A phenylalanine stands out from a helix of deoxyhypusine monooxygenase, with a second one a turn away and leucines and charged side chains nearby. This patch is the site for a 68-residue minibinder. All structures and binding outcomes described here are computed, and none is measured.

Target sequence: MVTEQEVEAVGRTLVDPQQPLQARFRALFTLRGLGGPGAITWISQAFGDDSALLKHELAYCLGQMQDSRAIPVLLDVLRDTRQEPMVRHEAGEALGAIGNPEVLEVLKQYSTDPVIEVTNA

Starting binder: MTKMQRDQIELVDLLEEEFQEEVRQAGIDPKSAGGKAILKALATEVIDVFSPHIKRNLKALLDARFAQ

Co-folded model of the target and the binder:
Amino acid sequence: MVTEQEVEAVGRTLVDPQQPLQARFRALFTLRGLGGPGAITWISQAFGDDSALLKHELAYCLGQMQDSRAIPVLLDVLRDTRQEPMVRHEAGEALGAIGNPEVLEVLKQYSTDPVIEVTNA
Amino acid sequence: MTKMQRDQIELVDLLEEEFQEEVRQAGIDPKSAGGKAILKALATEVIDVFSPHIKRNLKALLDARFAQ
Repeated sequence: MVTEQEVEAVGRTLVDPQQPLQARFRALFTLRGLGGPGAITWISQAFGDDSALLKHELAYCLGQMQDSRAIPVLLDVLRDTRQEPMVRHEAGEALGAIGNPEVLEVLKQYSTDPVIEVTNA
Repeated sequence: MTKMQRDQIELVDLLEEEFQEEVRQAGIDPKSAGGKAILKALATEVIDVFSPHIKRNLKALLDARFAQ
């Protein structure tokens, strides 16, 4: 409860496009430090933002968190051809940073064969 | 200019504006040499947590802004 309220306050700043970018980045790196499923949920919601810089750093932070709950959103970003190329590239880097058999198994459930071989590299 | 480049410039502008106000509130002229050094140090601390590629780009923008 206490942790959920604090995570929500920070998450609402992250996802609010009317907040200045520096405040949104502080919120992002705070969520990275807190960790847990709430933080990942809020970071995942922000991938709809217009800022390529913000979205790039969302993927970076998810990779740094080393939490397999981030794998589905990172796969969605990697495969979304409407996302900026640098954002998609960083999502792939983040998947590699989490990089364990669980990542491979998730890719098998949703993937084509060439994608599986790329992510194993 | 790409969206990524615009966002990076915007971020550095916002950091400078915020820290100019903080330096002024501390009783230091943000346009003085000491004020500029404090501004750069504060902004550098924020930039240090970014991903390596973005950090390098933001630091270059910051250095150019405070080159004498």

The binder's first helix runs past the target's L53, L21 and Q22, while the loop between its second and third helices lies by the target's F25, F29 and E57. Each candidate is made from, and compared with, the best design so far, called the parent.

## Valines at 19 and 50

What happens when the binder trades two phenylalanines for valines, with F19V and F50V?

Predicted binding is much weaker, and the candidate cannot be placed reliably on the target. In the parent, the loop residue F50 rests against the target's F25, F29 and E57, whereas F19 in the first helix makes no lasting contact. That casts suspicion on F50V, though the pair does not separate the two effects.

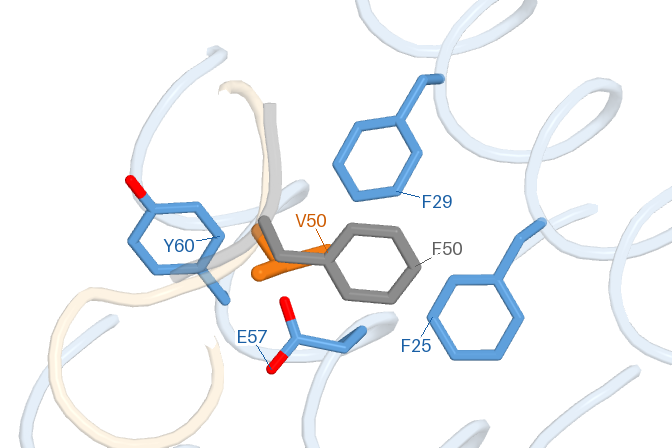
F50V beside target residues F25, F29, E57 and Y60, with the old side chain in gray, the new one in orange and the target's residues in blue. The close-ups each come from a single predicted structure, whose polar contacts are dashed; the text follows the consensus of the predictions, so the two can differ.

## Valine at 50 alone

How does F50V fare by itself?

Again, predicted binding is much weaker. Valine still reaches the target's F25 and F29 but not E57, and the binder's I54 loses touch with E57 too. A short, branched side chain probably cannot span the surface that the flat ring covers.

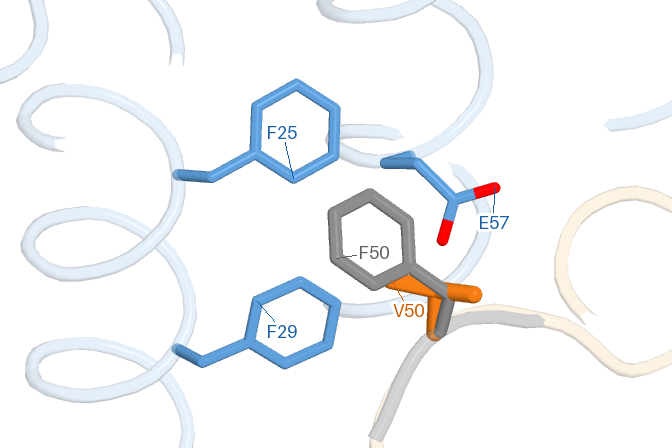
F50V with the target's F25, F29 and E57.

## Glycine at 14, proline at 50

What comes of pairing L14G in the first helix with F50P in the loop?

The result is far weaker predicted binding, with no dependable bound arrangement. Glycine removes a side chain that lies against the target's P20, L21 and Q22, and proline removes the aromatic ring beside F25 and F29. Both also change backbone flexibility, so this candidate cannot show how much each contributes.

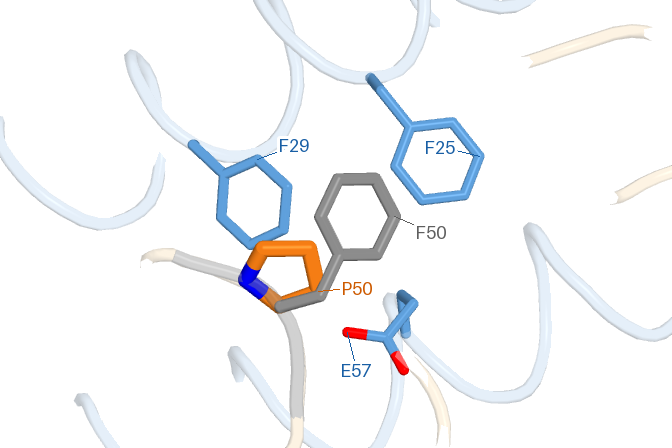
F50P among target residues F25, F29 and E57.

## Methionine at 18

Does E18M, which takes a charge off the first helix, help or hurt?

It weakens predicted binding. The binder's E18 forms a hydrogen bond with the target's Q22 and a salt bridge with R26, while methionine only leans on Q22. The binder's L11 also slips away from the target's L53. An acid appears to suit this polar edge better than a nonpolar chain of similar length.

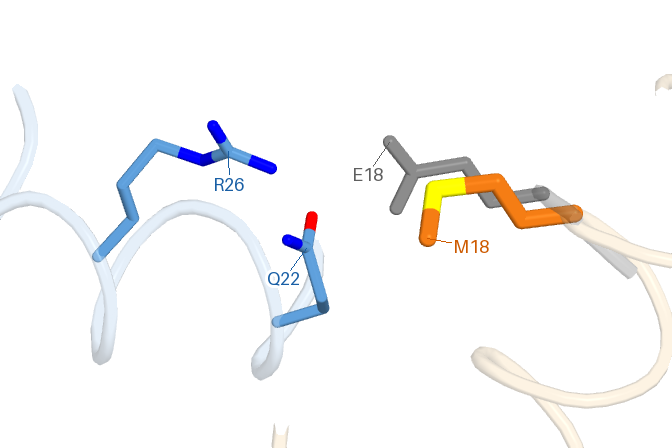
E18M next to the target's Q22 and R26.

## Serine at 4, asparagine at 54

What if two nonpolar residues turn polar, through M4S and I54N?

Predicted binding falls sharply. M4, early in the binder's first helix, nestles among the target's A52, L53, H56 and M86, but serine only grazes L53. In the third helix, N54 stays against the target's L53 and E57 and adds hydrogen bonds to H56 and E57. The binder's D7 also loses its bonds to the target backbone. Lost methionine packing is a plausible cause, although neither substitution is isolated.

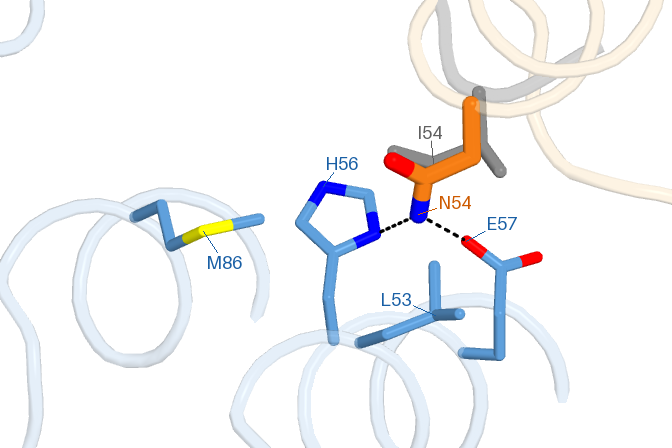
I54N with target residues L53, H56, E57 and M86.

## Tryptophan at 50

How does the loop take a larger aromatic ring, F50W?

Binding is predicted to be much weaker. Tryptophan meets the same target residues, F25, F29 and E57, so its own contacts do not explain the drop. Elsewhere, the binder's M4 leaves the target's H56 and D7 loses its bond to the backbone of A52, while new contacts form with the target's L21 and R32. The extra bulk may shift how the whole binder sits.

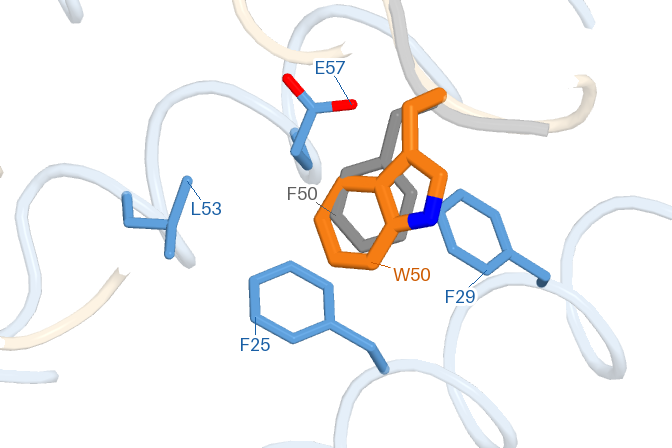
F50W beside the target's F25, F29, L53 and E57.

## Isoleucine at 7, leucine at 50

What do D7I and F50L do together?

They make predicted binding far weaker and leave the binder's placement uncertain. In the parent's first helix, D7 forms hydrogen bonds with the target's S51 and the backbone of A52 and L53, at the start of a helix, where a carboxylate is well suited. Isoleucine's side chain cannot make such bonds, and leucine at 50 lacks the aromatic ring. Either loss could matter.

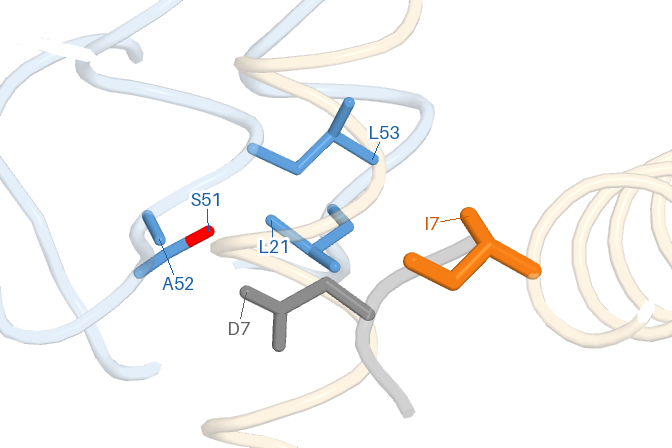
D7I, with the candidate laid onto the parent's pose, near target residues L21, S51, A52 and L53.

## Asparagine at 51, valine at 54

How do two modest substitutions in the binder, S51N and I54V, turn out?

The candidate has weaker predicted binding. In the loop, N51 keeps the backbone hydrogen bond to the target's E57 and the contact with Y60, but trades serine's side-chain bond to E57 for one to E90 and a contact with H56. The shorter V54 retains the target's L53 and gives up H56 and E57. A looser hold around E57 may outweigh the gains.

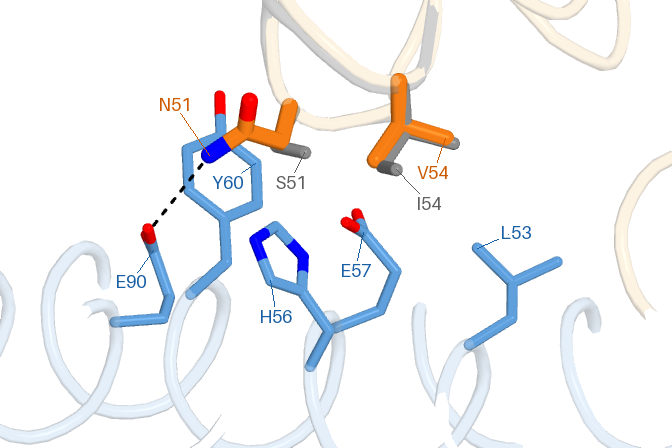
S51N and I54V with the target's L53, H56, E57, Y60 and E90.

## Serine at 54

What is the effect of I54S on its own?

Predicted binding is about the same, and the parent stays. Serine replaces isoleucine's nonpolar contacts with the target's L53, H56 and E57 with a hydrogen bond to E57. Other contacts shuffle: the binder's F50 gains the target's L53, for instance, while M4 loses M86. These changes may balance, and position 54 does not seem to require a large nonpolar side chain.

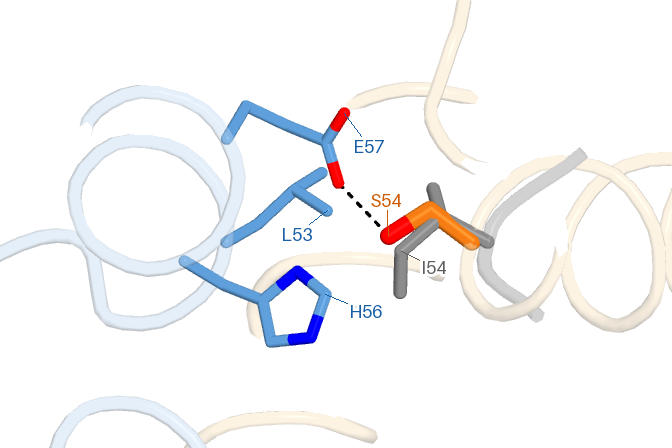
I54S near target residues L53, H56 and E57.

## Asparagine at 49

What does V49N do at the end of the binder's second helix?

Predicted binding is stronger, and this candidate becomes the parent. Asparagine keeps valine's contact with the target's F29 and forms hydrogen bonds to R32 through both its side chain and its backbone. An amide seems well matched to a spot between an aromatic ring and an arginine. The gain comes even though the binder's D7 loses its bonds to the target backbone at A52 and L53.

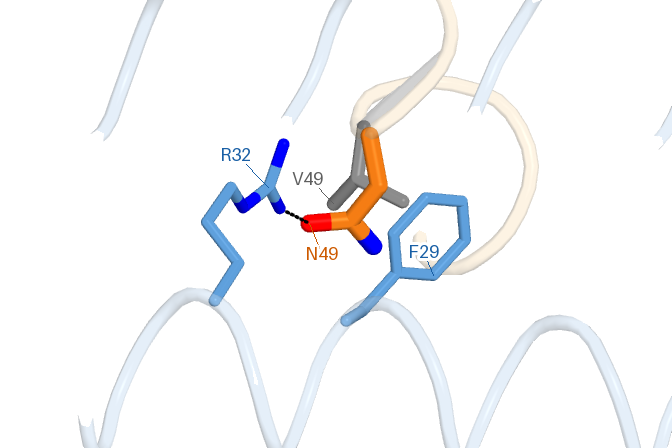
V49N with the target's F29 and R32.

## Proline at 50 alone

With N49 in place, how does the binder respond to F50P?

Its predicted binding is far weaker, and no trustworthy complex emerges. Proline's small ring is tied back to the main chain, so it probably cannot cover the target's F25, F29 and E57 as phenylalanine does. It may also bend the loop.

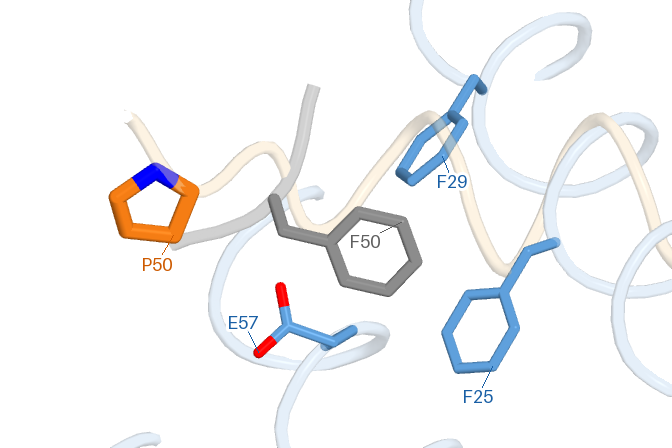
F50P, with the candidate overlaid on the parent's pose, beside the target's F25, F29 and E57.

## Lysine at 7, leucine at 50

What follows when a charge reversal, D7K, accompanies F50L?

Much weaker predicted binding follows, without a reliable position on the target. The parent's D7 bonds to the target's S51 and touches L53, and a long, positive lysine is probably a poor match for the start of that target helix. Since the ring at binder position 50 goes too, the loss cannot be assigned to either substitution.

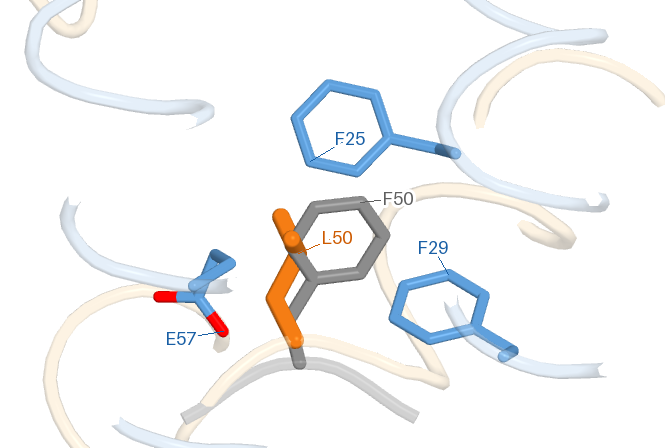
F50L with target residues F25, F29 and E57.

## Leucine at 7, methionine at 11

How does the first helix fare with D7L and L11M?

Predicted binding weakens greatly. L7 sits against the target's A52 and L53 but cannot keep aspartate's hydrogen bond to S51. M11 holds on to the target's L21 and F25 and exchanges Q22 for L53. Farther along, the binder's E18 loses its salt bridge to the target's R26. The added nonpolar contact apparently does not repay the lost polar links.

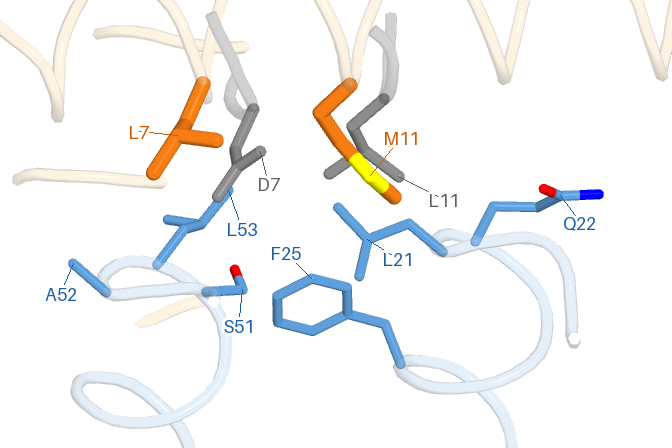
D7L and L11M among the target's L21, Q22, F25, S51, A52 and L53.

## Positions 51 and 54 alongside N49

What do S51N and I54V do in a parent that carries N49?

Here predicted binding is much weaker. As before, N51 bonds to the target's E90 in place of serine's side-chain bond to E57, and V54 touches only L53. The binder's D7 regains its bonds to the target backbone without rescuing the candidate. Reduced contact with E57 is again a possible cause, but the contacts do not explain why the drop is larger.

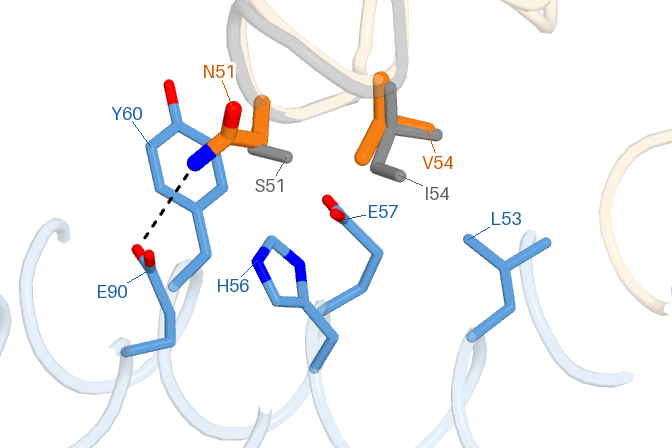
S51N and I54V beside target residues L53, H56, E57, Y60 and E90.

## Phenylalanine at 7, isoleucine at 19

What if the first helix gains one ring and loses another, through D7F and F19I?

The pair gives far weaker predicted binding. F7 lies against the target's L21, S51 and L53 but has no hydrogen bond to S51. I19 gives up a faint contact with the target's R26, which gains a salt bridge to the binder's E22. Replacing D7 once more coincides with a large loss, suggesting that its polar bonding matters, though it has not been changed alone.

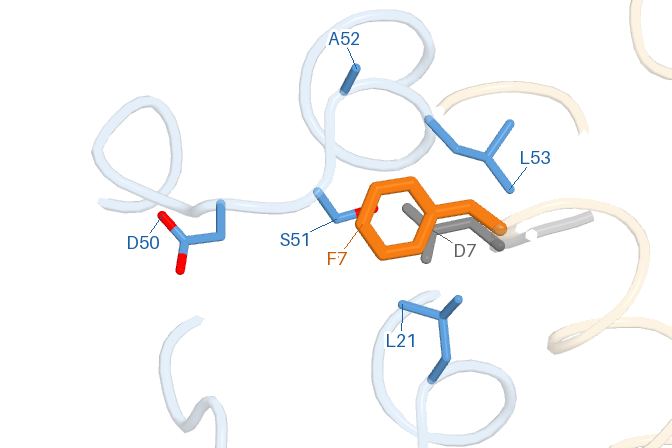
D7F with the target's L21, D50, S51, A52 and L53.

## Glycine at 14, tyrosine at 19

Where does combining L14G with F19Y lead?

It leads to stronger predicted binding, and both substitutions carry forward. G14 gives up leucine's contacts with the target's L21 and Q22, but its backbone forms a hydrogen bond to Q22. Y19 bonds to the target's R26, which phenylalanine only brushes, presumably using its added hydroxyl. Either new bond could contribute at this polar edge. The result also suggests that proline is the main trouble in the earlier pairing of L14G with F50P.

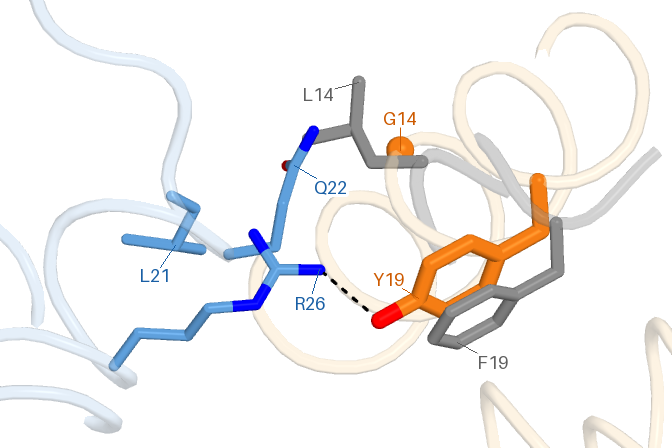
L14G and F19Y near target residues L21, Q22 and R26.

## Isoleucine at 39, leucine at 66

Do L39I in the second helix and F66L in the third change anything?

Yes, predicted binding strengthens, and both pass into the new parent. Neither position has a lasting contact with the target before or after, so the interface contacts offer no explanation. A change in how the binder's own helices fit together is one possibility.

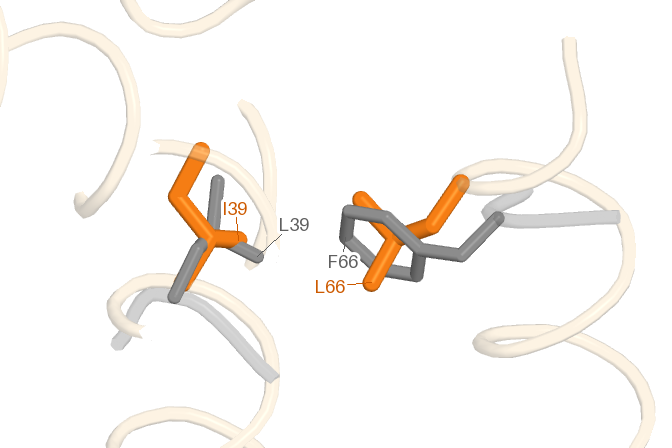
L39I and F66L, with no target residue close enough to be drawn.

## Aspartates at 8 and 10

What results from shortening two side chains in the first helix, with Q8D and E10D?

Predicted binding is weaker. The parent's Q8 rests on the target's L53 and its E10 on L21, and the aspartates scarcely reach those leucines. The binder's K3 also loses its salt bridge to the target's E84, and M4 parts from H56. The longer side chains probably offer useful carbon surface while holding their polar tips away from the leucines.

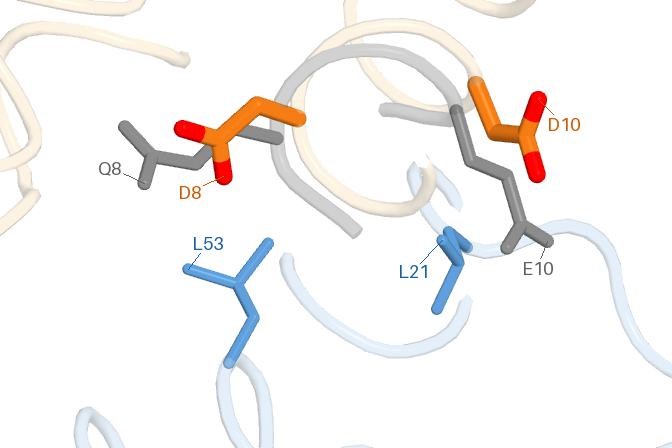
Q8D and E10D with the target's L21 and L53.

## Methionine at 15

How does L15M, in the first helix, compare with the parent?

Predicted binding is essentially unchanged, so L15 stays. Methionine lies against the target's Q22 just as leucine does, and a new contact between the binder's V46 and the target's R26 brings no clear benefit. Either medium-sized nonpolar side chain seems adequate here.

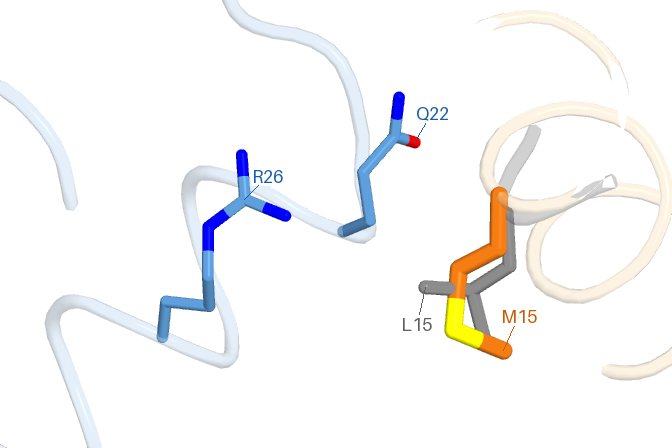
L15M beside target residues Q22 and R26.

## The resulting binder

The best design overall carries L14G, F19Y, L39I, V49N and F66L. Its predicted binding is much stronger than that of the starting binder, and its interface is modelled with confidence.

Final binder: MTKMQRDQIELVDGLEEEYQEEVRQAGIDPKSAGGKAIIKALATEVIDNFSPHIKRNLKALLDARLAQ

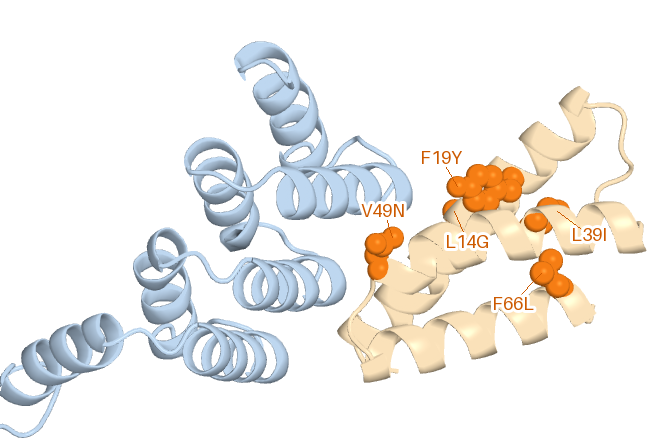
The whole final complex, with the target in pale blue, the binder in pale orange and the side chains that differ from the start as orange spheres.

What, then, does this target want from a binder?

Above all, the predictions favor phenylalanine at binder position 50, set against the target's F25, F29, L53 and E57. Valine, proline and tryptophan each weaken predicted binding greatly on their own, which suggests that both shape and size matter.

Around that ring, they favor polar partners for the target's charged residues. Asparagine at 49 serves R32 and glutamate at 18 serves R26, each supported by a single substitution. Tyrosine at 19, also bonded to R26, is favored together with glycine at 14, as is the pair I39 and L66 away from the interface.

Evidence from paired substitutions is less certain, but it favors keeping the binder's M4 and L11 on the nonpolar surface, D7 bonded at the start of the target helix bearing L53, and the binder's S51 bonded to E57. It also favors side chains at 8 and 10 long enough to reach the target's leucines. There is some freedom at 15, which accepts methionine, and at 54, which accepts serine. The changes to avoid, by these predictions, are replacing the ring at 50 and trading the acids at 7 and 18 for nonpolar side chains.